The target is a HEAT repeat domain-containing protein from Pseudomonadota, or possibly one domain of it: MSPVNVDEWLNEILSRDAMTFEEAYWGERPPANEAVPRILQALTAPLDSYTRGKLIELLGECEDLSVLHVLEKELLSPDESMQFWASLSIDALNSLAPWQKSST

The starting binder is a nanobody (VHH): QVQLQESGGGLVQAGGSLRLSCAASERTLRYYNVGWFRQGPGKEREFAAAIDFFDDSTYYADSVKGRFTISRDNDKNTVYLQMNSLKPDDTAVYYCAATARFGFRGLYYERGYDYWGQGTQVTVSS

Predicted complex (target, then binder):
């Protein structure tokens, strides 16, 4: 009955190893209310566009509308990929995209 | 959002080749993973090939590996499926599909894609 460790999960999400990322992304995620603060903290560090995109996309599924302000700020990014991921994530939040992925 | 249109289907003799195109409108495919699925007569739709958006890594069903090649041309906003050494069993309606999600595992399944084209018929005669 142990929940997924947030810090370990986030390290795997940030990994450049494709299999490590896939296991974390499609597997059981820690509760969104525990993950969101750590994702927001990670976004304060300098990250490459691909890694930032992963985190921005995940926020679209967090089921917490309070992150909309973060996503709306990314719409102003000079990086077109951030604009793209932010736009997609805003739509996902407004459409109530689920945090846990169904495995079927 | 993104709209997909397949083309390039038709009738071909066994052993022949065809190139299918999946052109997008309204949005660039630059940040989309794109897959091809096919549905033969009396069969369920099955995965054929996919290409991811990040580094153009490609994925194939075992039944087409070595014969089909998926590729991307972002300047033309189009993904291609080159089909060589065609067999009668390749007869199917071919669909392209797209999604803006990370990871490759979902690319093998219909539910991993959000947008779908209308399909193009490929018929391989013996």
């Amino acid at each position: 009955m142990s929940p997924v460790n947030v810090d370990e999960w986030l390290n795997e999400i940030l990994s450049r190893d494709a299999m490590t990322f896939e296991e974390a992304y499609w597997g059981e995620r820690p509760p969104a209310n525990e993950a969101v603060p750590r994702i927001l903290q990670a976004l304060t560090a300098p990250l490459d566009s691909y890694t930032r995109g992963k985190l921005i996309e995940l926020l679209g599924e967090c089921e917490d509308l309070s992150v909309l302000h973060v996503l709306e700020k990314e719409l102003l990014s000079p990086d077109e990929s951030m604009q793209f991921w932010a736009s997609l994530s805003i739509d996902a939040l407004n459409s109530l995209a689920p945090w846990q992925k169904s495995s079927t | 959002q993104v709209q997909l249109q397949e083309s390039g289907g038709g009738l071909v003799q066994a052993g022949g080749s065809l190139r299918l195109s999946c052109a997008a409108s309204e949005r660039t495919l630059r940040y989309y993973n794109v897959g091809w699925f096919r549905q033969g007569p009396g069969k369920e739709r099955e995965f054929a090939a996919a290409i991811d958006f990040f580094d153009d890594s490609t994925y194939y069903a075992d039944s087409v590996k070595g014969r089909f090649t998926i590729s991307r041309d972002n300047d033309k906003n189009t993904v291609y499926l080159q089909m060589n050494s065609l067999k009668p069993d390749d007869t199917a309606v071919y669909y392209c599909a797209a999604t803006a999600r990370f990871g490759f595992r979902g690319l093998y399944y219909e539910r991993g894609y959000d947008y779908w084209g209308q399909g193009t018929q490929v018929t391989v005669s013996s």

The site on the target is mostly helical. It offers nonpolar surface (Phe21, Tyr25, Trp26, Tyr50, Phe84, Trp85, Leu88), acidic groups (Glu22, Glu23, Glu57, Glu61, Glu80) and a loop running from Lys101 to Thr104. Numbering is sequential along each chain, without an antibody scheme.

All structures and binding outcomes here are computed, and none is measured. Each round edits the parent sequence, meaning the best nanobody so far. The starting design cannot be placed on the target with confidence.

## Round 1

What does Phe104Tyr do in CDR3? It is expected to leave affinity about the same, and is not kept. Tyr104 is modelled against target Glu22 with a backbone hydrogen bond, but the added hydroxyl brings no evident benefit.

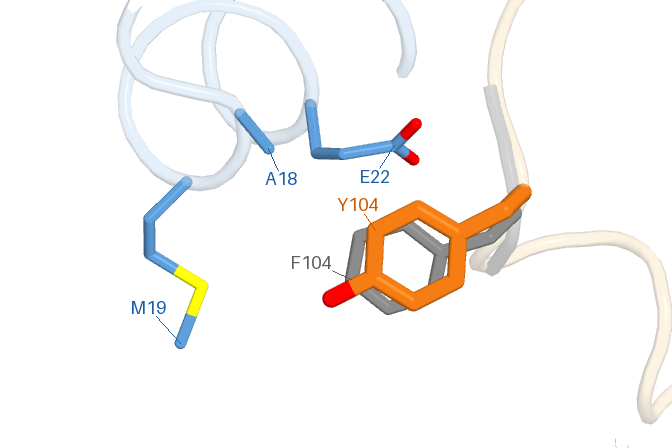
Phe104Tyr near target Ala18, Met19 and Glu22, with the old side chain gray, the new one orange and target residues blue. Only one of the repeated predictions is pictured each time, with dashes for its possible hydrogen bonds; some don't hold up in repeat predictions, and the text doesn't count them.

## Round 2

How do Phe102Tyr and Gly103Asn fare together? This CDR3 pair is predicted to impair binding and is dropped. It adds a hydroxyl and replaces a flexible glycine, but there is no reliable complex to show which matters.

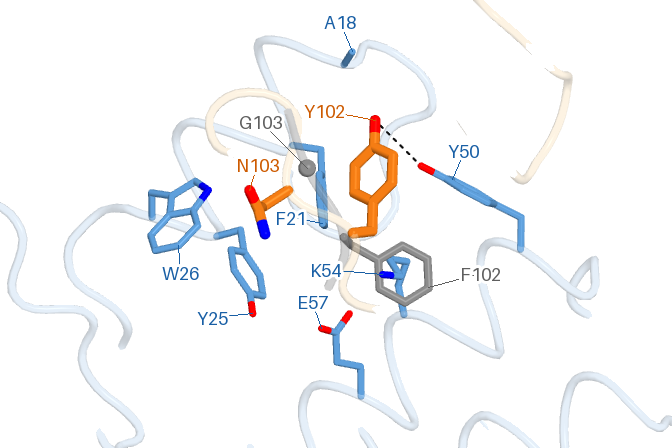
Phe102Tyr and Gly103Asn amid target residues including Phe21, Tyr25, Tyr50 and Glu57.

## Round 3

What about Arg101Ala with Phe102Ile? Predicted binding hardly moves, so the parent sequence stays. CDR3 gives up a positive charge and an aromatic ring, and its placement remains uncertain.

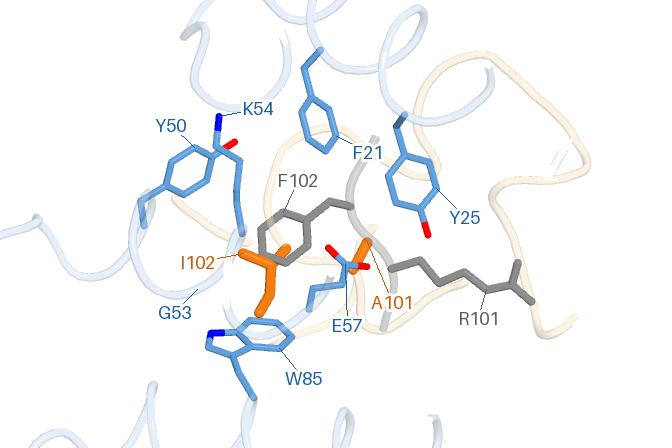
Arg101Ala and Phe102Ile near target Phe21, Tyr25, Glu57 and Trp85.

## Round 4

What follows from Phe102Leu? It is expected to reduce affinity and is discarded. Leucine is hydrophobic but lacks a flat ring; neither version yields contacts dependable enough to explain the loss.

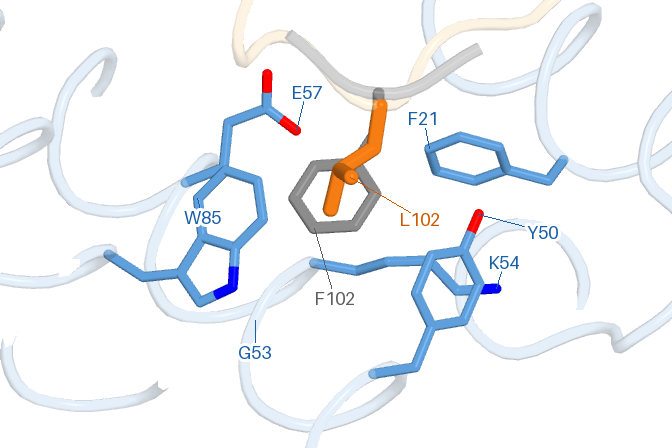
Phe102Leu beside target Phe21, Tyr50 and Trp85.

## Round 5

How does Tyr31Glu in CDR1 compare? The edit is predicted to impair binding and is rejected. Trading a ring for a negative charge may suit this acidic, aromatic site poorly, though no trustworthy placement confirms that.

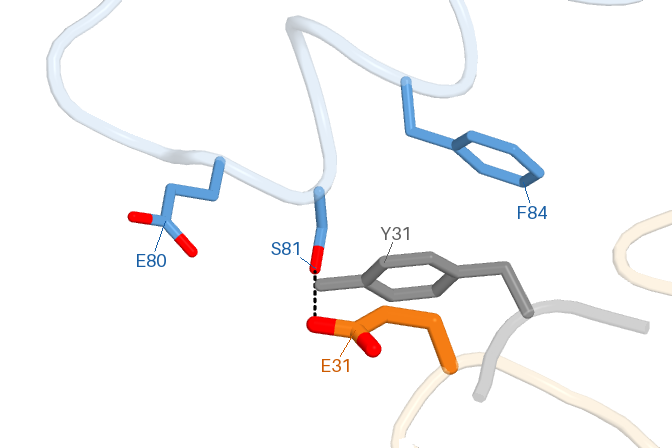
Tyr31Glu with target Glu80, Ser81 and Phe84.

## Round 6

What does Phe104Leu do to the starting design? Expected affinity is essentially unchanged, and the edit is set aside. With either hydrophobic side chain, the nanobody's position is unresolved.

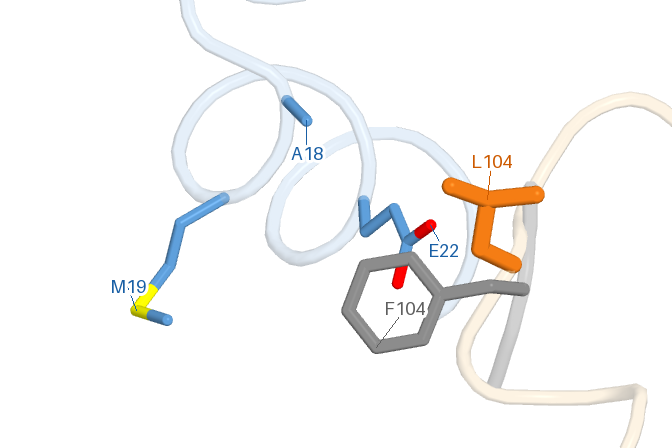
Phe104Leu near target Ala18, Met19 and Glu22.

## Round 7

And Gly106Ile, further along CDR3? No real change in binding is predicted, so glycine stays. Isoleucine rests against target Trp26, a reasonable nonpolar pairing, but a plausible contact need not bring a gain.

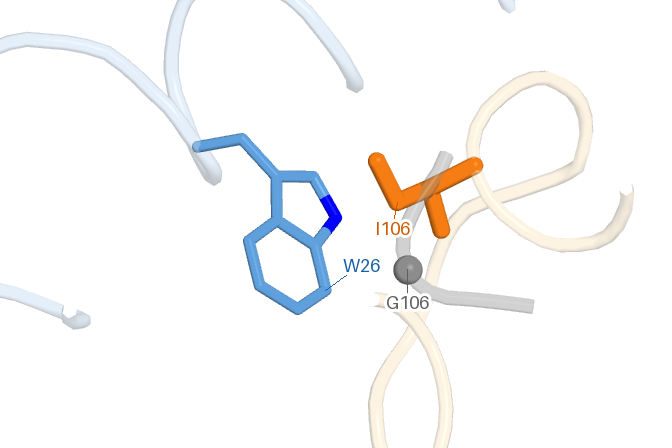
Gly106Ile next to target Trp26.

## Round 8

What does Phe102Tyr do alone? It is predicted to be about neutral for binding and is not adopted. The complex is still uncertain, but the result suggests that the loss in round 2 comes from Gly103Asn, alone or in combination.

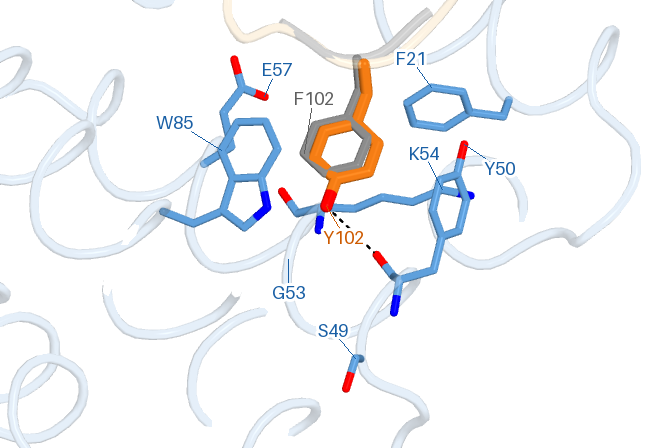
Phe102Tyr among target Phe21, Tyr50, Lys54 and Trp85.

## Round 9

What happens with Thr99Val in CDR3? It is expected to enhance affinity, and joins the parent sequence. The nanobody now has a credible placement, yet Val99 makes no persistent contact with the target. Replacing a hydroxyl with a methyl may act indirectly, perhaps by settling the base of the loop.

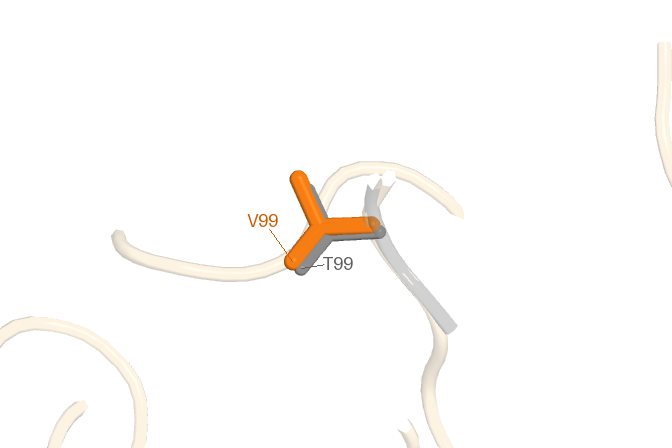
Thr99Val, with no target residue close enough to draw.

## Round 10

How does the new parent sequence take Phe53Val in CDR2? The edit is predicted to impair binding severely and is dropped. Phe53 lies against target Trp85, whereas with valine the whole arrangement becomes doubtful. A short, branched side chain may fit this loop poorly.

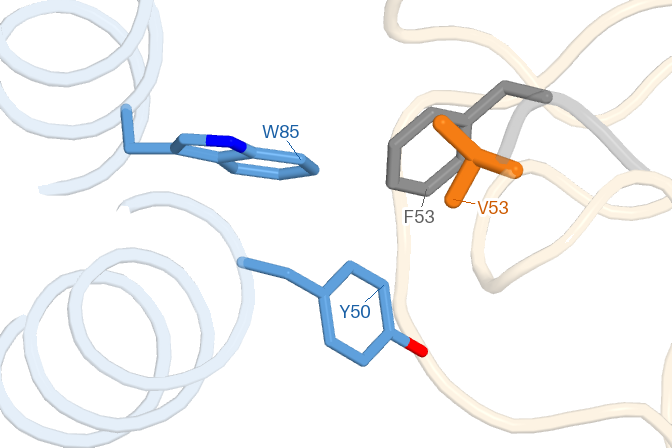
Phe53Val beside target Tyr50 and Trp85.

## Round 11

What about Phe53Pro instead? Affinity is expected to stay roughly level, and Phe53 remains. Proline gives up the contact with target Trp85, and binder Phe104 loses touch with target Ala18. Losing the ring therefore cannot fully explain the valine result; proline may compensate by constraining the loop.

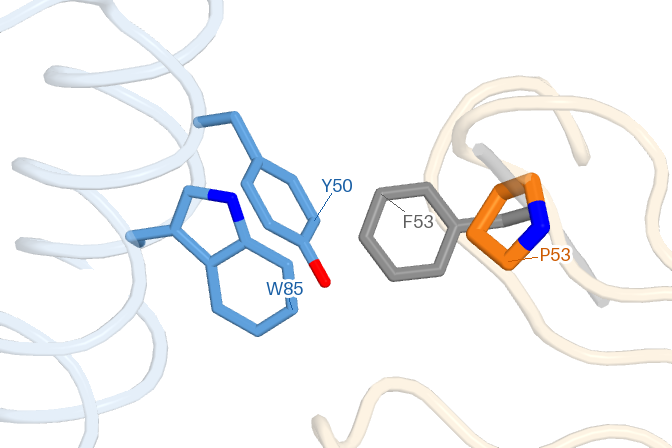
Phe53Pro beside target Tyr50 and Trp85.

## Round 12

What comes of combining Tyr31Phe and Phe53Trp? Together they are predicted to improve binding, and both are carried forward. Phe31 keeps tyrosine's contacts with target Ser81 and Phe84 and adds Glu80. The larger Trp53 still meets target Trp85 and also reaches Tyr50. Broader packing is a plausible cause, but neither edit can be credited alone.

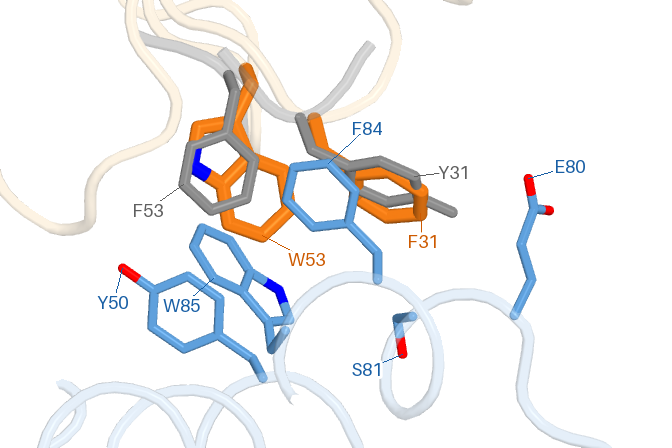
Tyr31Phe and Phe53Trp with target Tyr50, Glu80, Ser81, Phe84 and Trp85.

## Round 13

Where does Phe31Gly lead? It is expected to reduce affinity sharply, so Phe31 stays. Glycine has no side chain to cover target Glu80, Ser81 and Phe84, and the placement becomes unreliable. Taken with Tyr31Glu, this suggests a preference for a ring here.

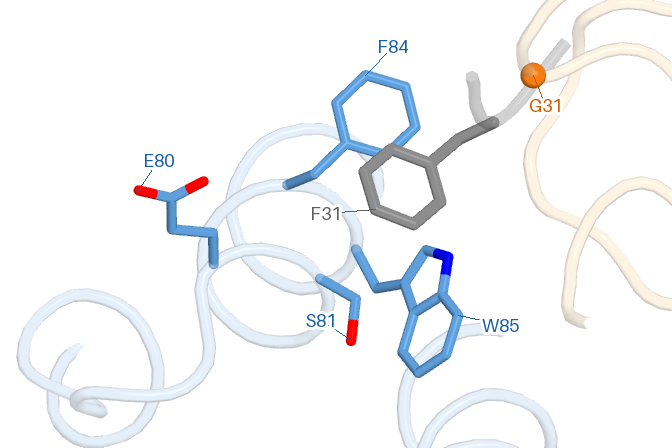
Phe31Gly near target Glu80, Ser81, Phe84 and Trp85.

## Round 14

What is the effect of Gly103Leu? A large loss of affinity is predicted, and the edit is rejected. Gly103 only grazes target Phe21 and Glu22, yet leucine leaves no convincing complex. CDR3 may need glycine's small size or backbone freedom, which would also fit round 2.

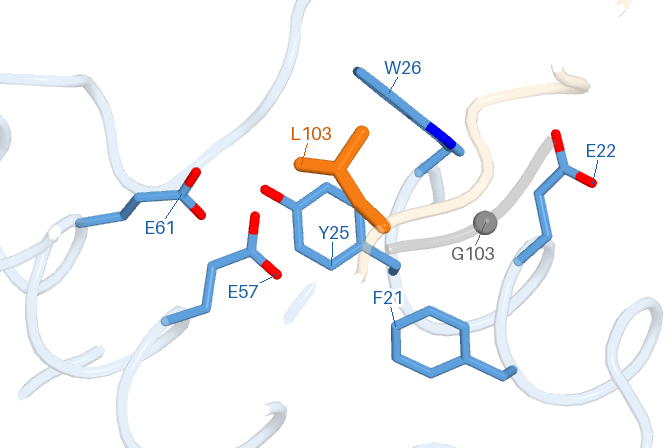
Gly103Leu among target Phe21, Glu22, Tyr25 and Trp26.

## Round 15

How does Phe102Glu turn out? It is predicted to impair binding greatly and is not kept. Phe102 nestles among target Phe21, Tyr50, Gly53, Lys54, Glu57 and Trp85; with glutamate, the fit is no longer defined. Burying a negative charge among rings and beside target Glu57 is probably costly.

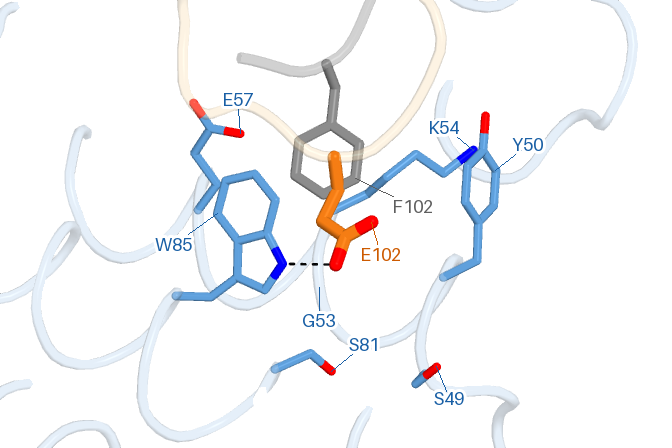
Phe102Glu with target Tyr50, Lys54, Glu57 and Trp85.

## Round 16

What does Ala100Leu do in CDR3? The edit is expected to reduce affinity steeply, leaving the parent sequence as it is. Alanine's methyl sits against target Phe84 and Trp85, while the leucine variant cannot be reliably positioned. There is likely too little room for the extra bulk.

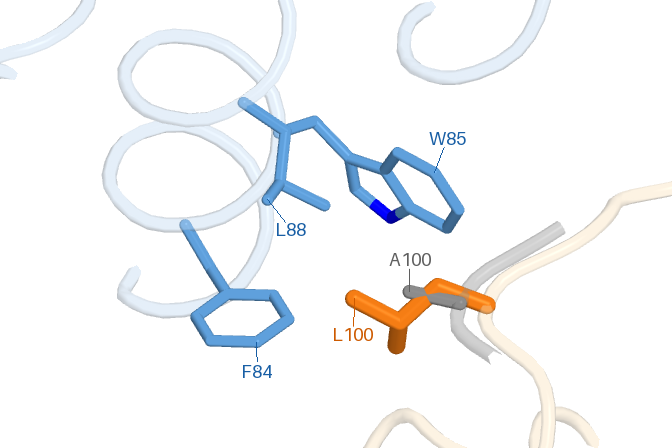
Ala100Leu near target Phe84, Trp85 and Leu88.

## Round 17

What does Phe104Leu do in the present parent sequence? It is predicted to improve binding greatly, and is kept. Leu104 retains the backbone hydrogen bond to target Glu22 but sheds phenylalanine's packing against target Ala18, Met19 and Glu22.

The gains appear elsewhere. Binder Arg101 forms a salt bridge with target Glu61, binder Phe102 gains a backbone hydrogen bond to target Glu57, and binder Arg105 meets target Ser103. The smaller side chain may let CDR3 seat more closely. Since the same edit is neutral in round 6, its value appears to depend on the edits adopted in between.

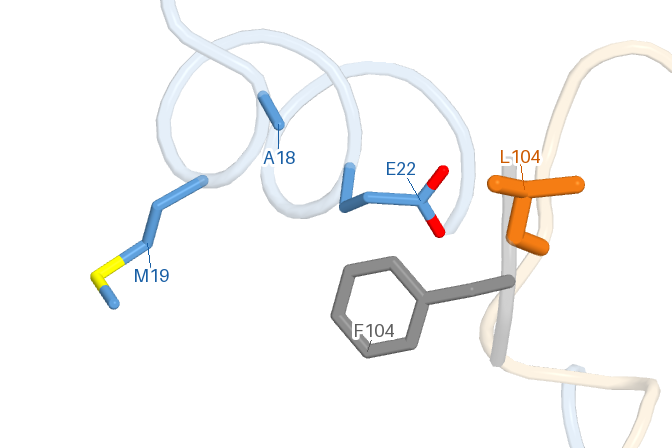
Phe104Leu alongside target Ala18, Met19 and Glu22.

## The resulting design

Which design comes out best? It carries Tyr31Phe, Phe53Trp, Thr99Val and Phe104Leu, and is predicted to bind far better than the start: QVQLQESGGGLVQAGGSLRLSCAASERTLRFYNVGWFRQGPGKEREFAAAIDWFDDSTYYADSVKGRFTISRDNDKNTVYLQMNSLKPDDTAVYYCAAVARFGLRGLYYERGYDYWGQGTQVTVSS

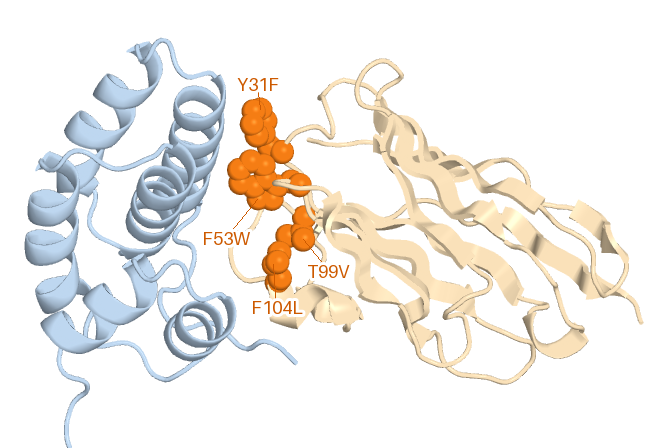
The final complex, with the target pale blue, the binder pale orange and side chains that differ from the start as orange spheres.

What does this target want from a binder? The predictions favor aromatic side chains against its aromatic helices. Binder Phe102 sits among target Phe21, Tyr50 and Trp85. Binder Phe31 and Tyr32 cover target Phe84, while binder Trp53 and Phe54 meet target Tyr50, although proline is also tolerated at 53.

Around these rings, arginines answer the target's acids: binder Arg30, Arg101 and Arg105 form modelled salt bridges with target Glu80, Glu61 and Glu23, respectively, though none is tested alone. Binder Tyr109 and Arg111 reach the target's loop at Thr104.

Within CDR3, the predictions favor valine at 99, a small alanine at 100, glycine at 103 and, with the other adopted edits in place, leucine at 104. They argue against extra bulk at 100 or 103, glutamate or glycine at 31, valine at 53, and glutamate or leucine at 102.